# Nanobody substitutions against a Mesorhizobium MmgE/PrpD family protein

The target was an MmgE/PrpD family protein from an unclassified Mesorhizobium.

Target sequence, possibly a single domain: MIKYHPVRLNELIDHYMETRSPHRSPVSVAAATRAILTVMPDCAVESPQLSNMIARSAVKHGHAVSFDLMTA

Starting nanobody, numbered sequentially: EVQLVESGGGLVQPGGSLTLSCAASGFTVSDYIMAWYRQAPGKKRELVAFILIDGFRYYMDSVKGRFTISRDNAKNSVYLQMNSLRAEDTAVYYCAAILGIGRPNSWGQGTLVTVSS

This is the structural model for those sequences.
């Protein structure tokens, strides 16, 4: 069962991207996820889908994307 | 268990082409963001391209127009078509699955691409 409001979640993600300066540093998906979950702690969207929404919005707003992959 | 196996690397002359393949097991590639990274000797690993769950494709500026990422869901595989190769494309190329926050991302072992005259 989905427990989030899709319009609200998309608006939060888009707002996050709007407050960042394009052409500077990549948007960290991990940092964006933590910021979104701080504001909406009951977000039930699964992690891969949330990462997809974040990456899509970052590209829409002209940002580069970092997936924060760890090297062993 | 999640596994990624890259293949298709090799030695190629400038201007040449290669197709890299990434065969996945333990998960469905269409459920995740899939990416190609590369690491040249002495350099940090860098994102080359990714394909979103909905199929949207992104490329770093230096490869845009030369490289194409694609996905074959029937074969559970991701590809990187590399055209007009240059010496600066020389690197080990890694396939990655973006599994999400709190889950280990999965890497393959890498496949070496050498572009040399």

Every structure and effect described here was computed by a predictive model, and none was measured.

## Trial 1: Y58F/I98T/I101Y

In the starting binder, Y58 in CDR2 lay against target V59. In CDR3, I98 touched target F67 and L69, while I101 touched target A30 and T33 and made a backbone hydrogen bond to S47. The triple variant was predicted to be a far weaker binder than the start, which remained the baseline. It could not be placed reliably on the target, so no contacts were available to explain the drop.

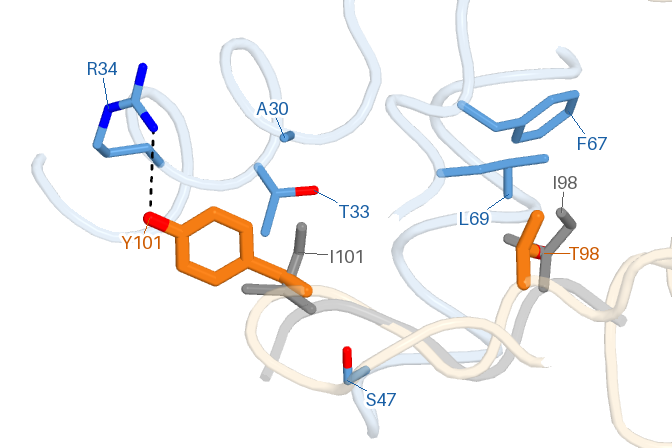
I101Y and I98T near target A30, T33, S47, F67 and L69, with old side chains in gray, new ones in orange and target residues in blue. The close-ups each come from a single predicted structure, whose polar contacts are dashed; a bond that most other predictions lack is treated as absent in the text.

## Trial 2: I98W

Binder I98, resting on target F67 and L69, became tryptophan. Per the model, this probably lowered affinity. The indole reached target V29, S51, F67 and D68 and hydrogen-bonded to S51, but did not touch L69. In this version of CDR3, giving up L69 may have cost more than the new contacts returned.

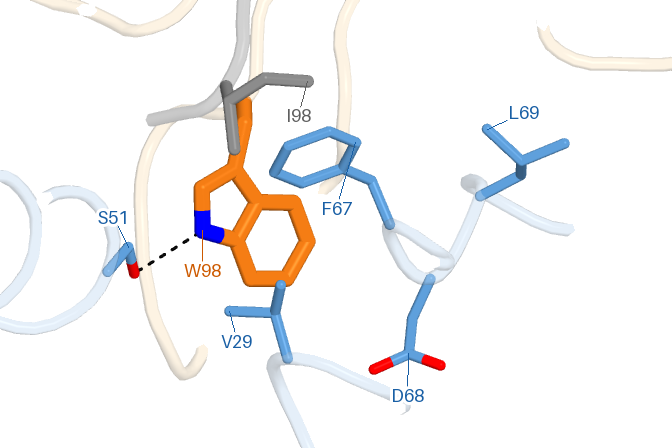
I98W among target V29, S51, F67, D68 and L69.

## Trial 3: I101P

Proline replaced binder I101, which touched target A30 and T33 and bonded to S47 through its backbone. The model suggested that affinity stayed about where it was. P101 kept both side-chain contacts and added target V29, but lost the S47 bond, plausibly an even trade. The baseline was unchanged.

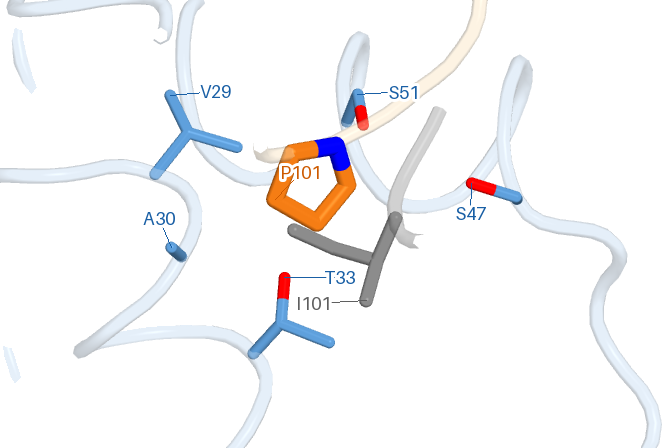
I101P beside target V29, A30, T33, S47 and S51.

## Trial 4: Y32R/F56Y/L99N

Binder Y32 in CDR1 sat on target P48, F56 in CDR2 sat on target V59, and L99 in CDR3 only grazed P48. In predicted binding, this variant was much like the baseline, and it was not kept.

R32 and Y56 retained the old partners. Binder N99, G100 and G102 made backbone hydrogen bonds to target S51, and framework Y37 bonded to the backbone of target F67. Meanwhile, binder L52, I98 and I101 lost contact with target N52, L69 and T33, respectively. Polar groups must shed water to pair up, so the new bonds may only have covered the lost packing.

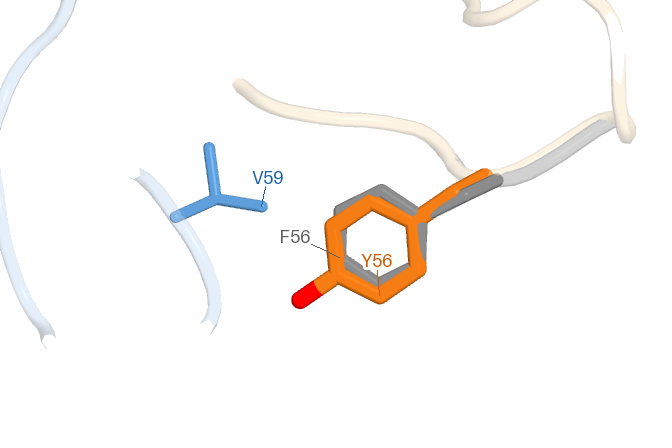
F56Y next to target V59.

## Trial 5: I53M

Binder I53 in CDR2, which touched target N52 and hydrogen-bonded to it through the backbone, became methionine. Per the model, this probably did not alter affinity. M53 preserved both interactions and extended to target P48 and Q49, while binder F50 picked up target V59. Extra contact from a flexible side chain was apparently worth little here, and I53 stayed.

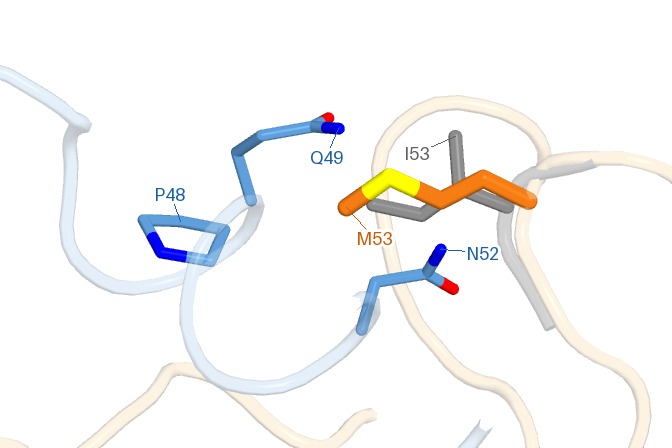
I53M with target P48, Q49 and N52.

## Trial 6: D31T/L52Q/D54K

Binder D31 in CDR1 only brushed target P48. In CDR2, L52 lay against target N52 and R56, and D54 formed a salt bridge with R56. The model suggested that these substitutions left affinity far lower than before, and it found no dependable binding mode. Lysine in place of the acid would be expected to repel R56, and glutamine would make a nonpolar contact polar, but neither was tested alone.

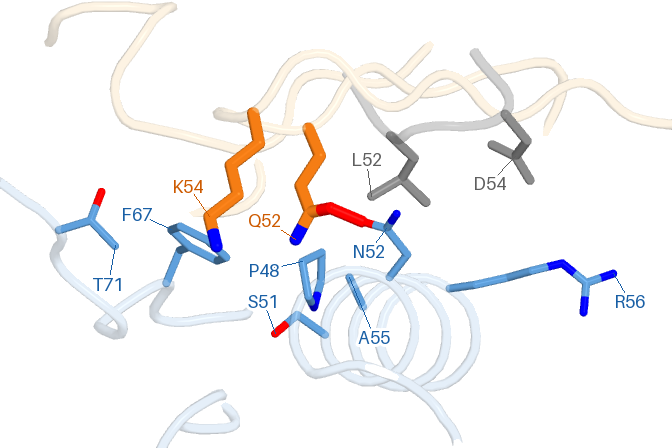
L52Q and D54K near target residues including S51, N52, A55 and R56.

## Trial 7: I53S

Serine replaced binder I53, whose side chain and backbone both engaged target N52. The I53S variant was predicted to bind about as well as the baseline and was not adopted. It kept the backbone bond and exchanged packing for another hydrogen bond to N52. Together with I53M, this suggested that the backbone mattered more here than side-chain size.

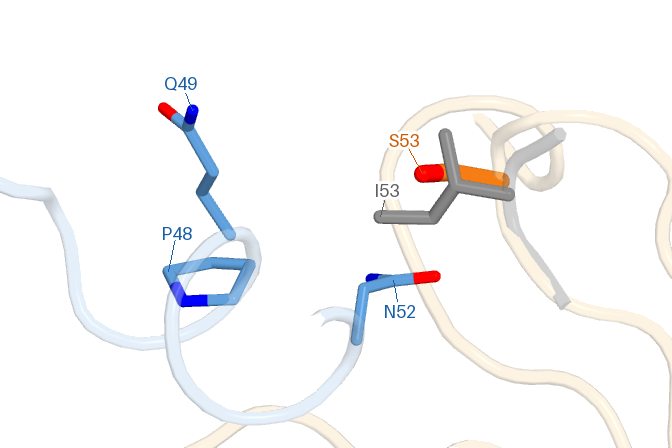
I53S with target P48, Q49 and N52.

## Trial 8: F50W

Binder F50 in CDR2, nestled against target V65 and F67, was enlarged to tryptophan. Per the model, this probably reduced affinity. No trustworthy complex emerged, so the explanation is a guess: the space that held a phenyl ring may have been too tight for an indole.

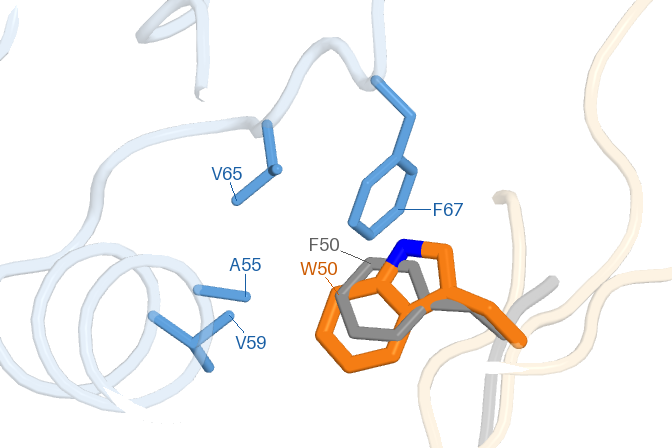
F50W near target A55, V59, V65 and F67.

## Trial 9: I101Y

Tyrosine alone replaced binder I101, the residue contacting target A30, T33 and S47. Modelled affinity remained roughly where it was, so the baseline stood.

Y101 kept only the backbone bond to S47, but the loop seemed to compensate. Binder G102 bonded to target S51, R103 met target A30 and P104 met target F67, although binder I98 and N105 left target L69. The drop in trial 1 therefore probably required Y58F, I98T or both.

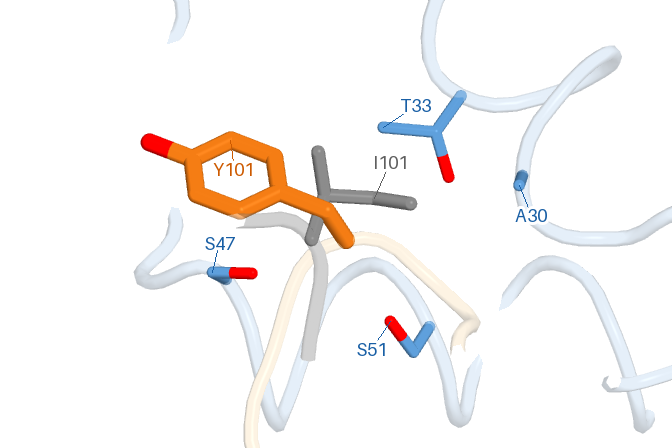
I101Y beside target A30, T33, S47 and S51.

## Trial 10: I53V/D54Y/I98L

Binder I53 had engaged target N52, D54 had paired with target R56, and I98 had covered target F67 and L69. This variant was computed to be a much weaker binder than the baseline, with no reliable placement. As in trial 6, the acid facing R56 was gone. That made the salt bridge a reasonable suspect, though the accompanying substitutions could also have contributed.

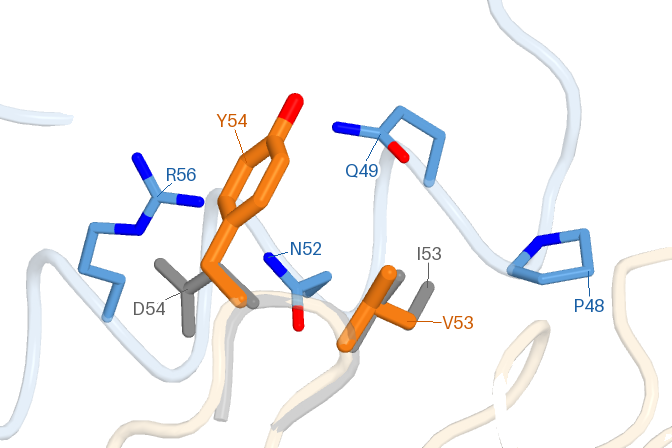
I53V and D54Y, with the variant overlaid on the baseline pose, near target P48, Q49, N52 and R56.

## Trial 11: F56I/L99Y/I101P

Binder F56 touched target V59, L99 skimmed target P48, and I101 contacted target A30, T33 and S47. Per the model, the combination probably boosted affinity, and it became the new baseline.

I56 now leaned on target R56, while binder F50 took up V59. Y99 made a backbone hydrogen bond to target S47, and P101 sat against target V29, A30 and T33. Binder I98 and N105 both lost target L69. I101P alone had been neutral and had sacrificed the S47 bond, so recovering it through position 99 may have helped. The contribution of F56I could not be separated.

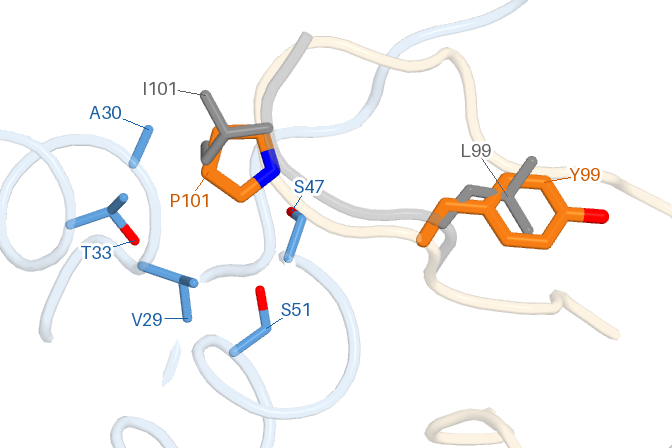
I101P and L99Y with target V29, A30, T33, S47 and S51.

## Trial 12: P104G

Binder P104 in CDR3, in marginal contact with target M70, became glycine. The model suggested that this left affinity higher than before, and it was carried forward.

G104 hardly touched target L69, and framework residues Y37 and W107 lost their packing on that leucine, so these contacts did not explain the gain. Glycine's flexibility may have let the loop settle differently: in the new baseline, binder P101 reached target L69 and M70.

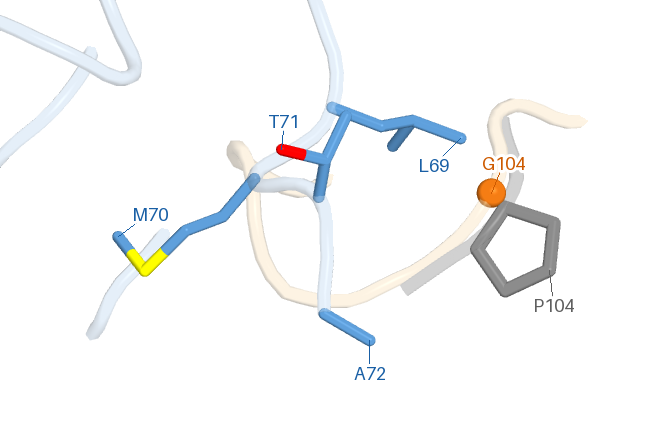
P104G near target L69, M70, T71 and A72.

## Trial 13: P101I

Binder P101 now touched target A30, T33, L69 and M70 and shared a backbone-to-backbone hydrogen bond with M70. Restoring isoleucine gave a predicted weaker binder than the baseline. I101 kept A30 and T33 and bonded to target S47, but lost L69 and M70. The two residues had been interchangeable in trial 3, so proline's advantage probably depended on the surrounding loop.

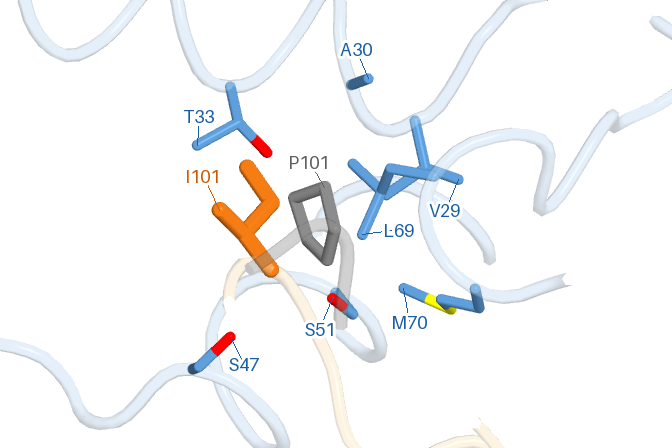
P101I among target A30, T33, S47, L69 and M70.

## Trial 14: P101H

Histidine replaced the same binder proline, which bridged target A30 and T33 to L69 and M70. Per the model, affinity probably fell. H101 touched T33 and M70 and made a backbone bond to target S47, while binder Y99 lost its own bond there. As with isoleucine, the M70 backbone bond disappeared, supporting the idea that proline held the loop in a shape suited to it.

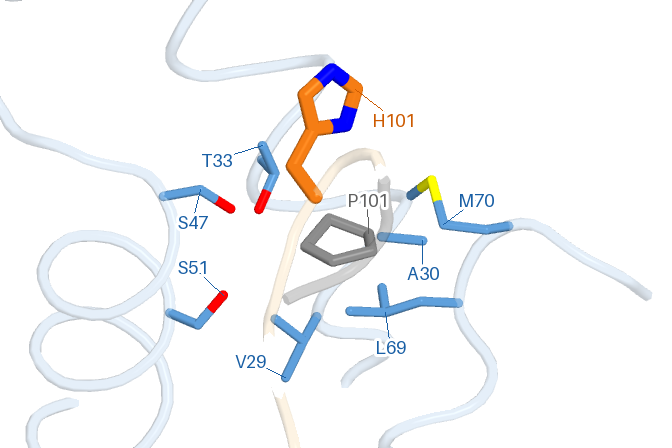
P101H among target A30, T33, S47, L69 and M70.

## Trial 15: Y99G

Binder Y99, whose backbone bonded to target S47, was cut down to glycine. The model suggested that this left affinity lower than before. G99 lost the bond and only brushed target L69. Binder P101 came off target A30 and T33, and binder L52 off target A55, although binder I53 gained target P48 and N105 bonded to the backbone of target F67. The tyrosine may have helped position the loop without packing on the target itself.

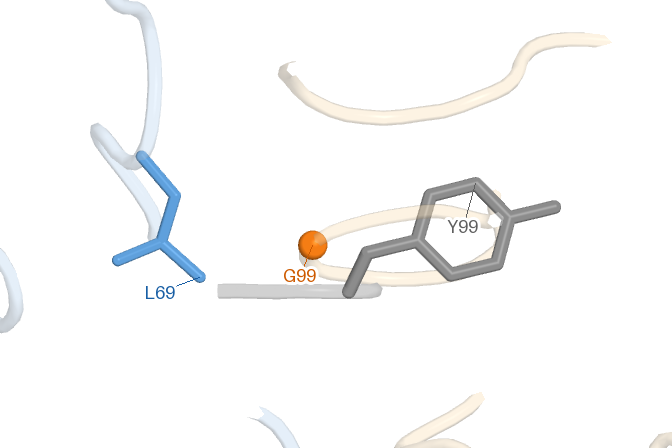
Y99G with target L69.

## Trial 16: Y99K

Lysine was next to replace binder Y99, the backbone partner of target S47. This variant was predicted to bind more weakly than the baseline. K99 merely grazed target S47 and P48. New contacts from binder Y37, G102 and R103 to target L69, D68 and S47, respectively, did not make up the difference. A long side chain was apparently no substitute for the aromatic ring.

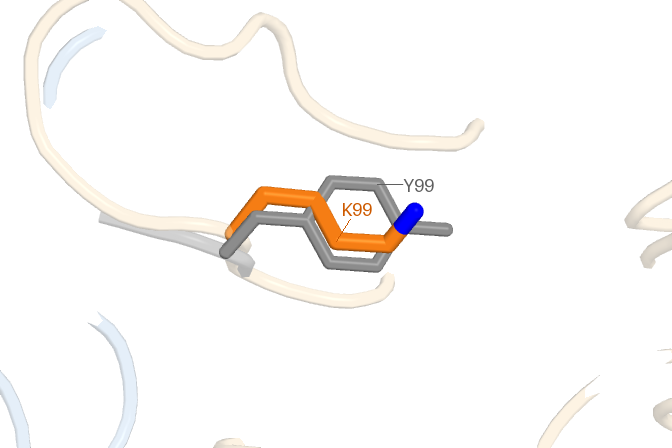
Y99K, with no target residue near enough to be drawn.

## Trial 17: I98W

Tryptophan was tried again at binder I98, which by now touched only target F67. Per the model, it probably raised affinity, and it joined the baseline. W98 lay against target V29, F67 and D68 and hydrogen-bonded to S51. Binder L52 lost target N52, and Y99 lost its bond to target S47, so that bond was evidently dispensable here.

The indole's contacts resembled those in trial 2, but this time isoleucine had no L69 contact to surrender. The altered CDR3 may also have accommodated the ring more easily.

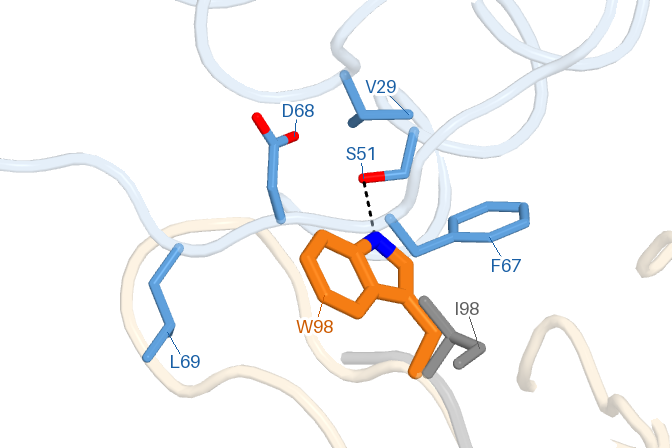
I98W with target V29, S51, F67, D68 and L69.

## Trial 18: I53P

Proline replaced binder I53, which still touched target N52 and bonded to it through the backbone. The model put affinity lower than before. P53 kept the packing but lost the hydrogen bond, probably because proline has no backbone NH to donate. Methionine and serine, both neutral here, had preserved that bond.

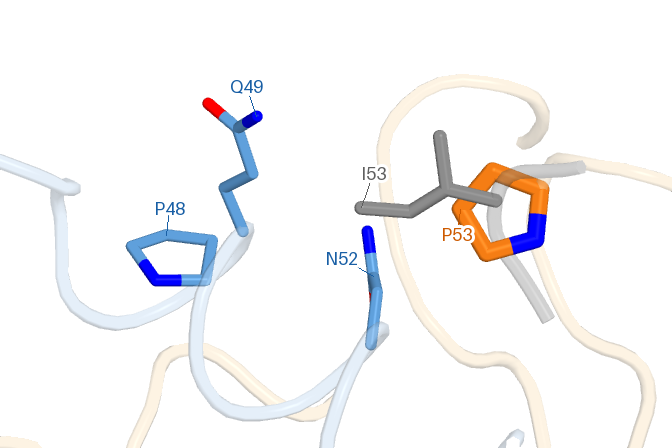
I53P with target P48, Q49 and N52.

## The final design and what the predictions favor

The best design came from trial 17 and carried F56I/I98W/L99Y/I101P/P104G. It was predicted to bind far better than the start, with a confidently modelled interface.

Final sequence: EVQLVESGGGLVQPGGSLTLSCAASGFTVSDYIMAWYRQAPGKKRELVAFILIDGIRYYMDSVKGRFTISRDNAKNSVYLQMNSLRAEDTAVYYCAAWYGPGRGNSWGQGTLVTVSS

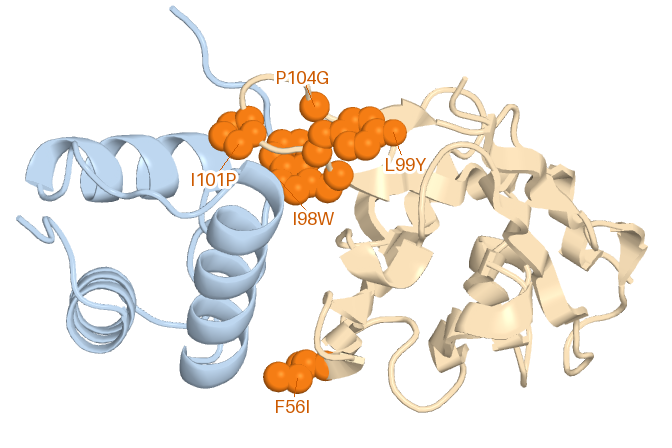
The final complex, with the target in pale blue, the binder in pale orange and the substituted side chains as orange spheres.

The predictions favor a nonpolar surface over target V59, V65 and F67, supplied here by binder I33, L47, F50 and Y58. Along the target helix, binder Y32 covers P48, a backbone able to donate a hydrogen bond at position 53 suits N52, and binder L52, D54 and I56 surround R56. An acid at 54 looks worth keeping, although it was only ever changed in combination.

In CDR3, they favor tyrosine at 99, proline at 101 against target A30, T33 and M70, and glycine at 104. Tryptophan at 98, spanning target V29, S51, F67 and D68, was favored only once the other substitutions were present. They argue against tryptophan at 50, proline at 53 and, in the remodelled loop, glycine or lysine at 99 and isoleucine or histidine at 101.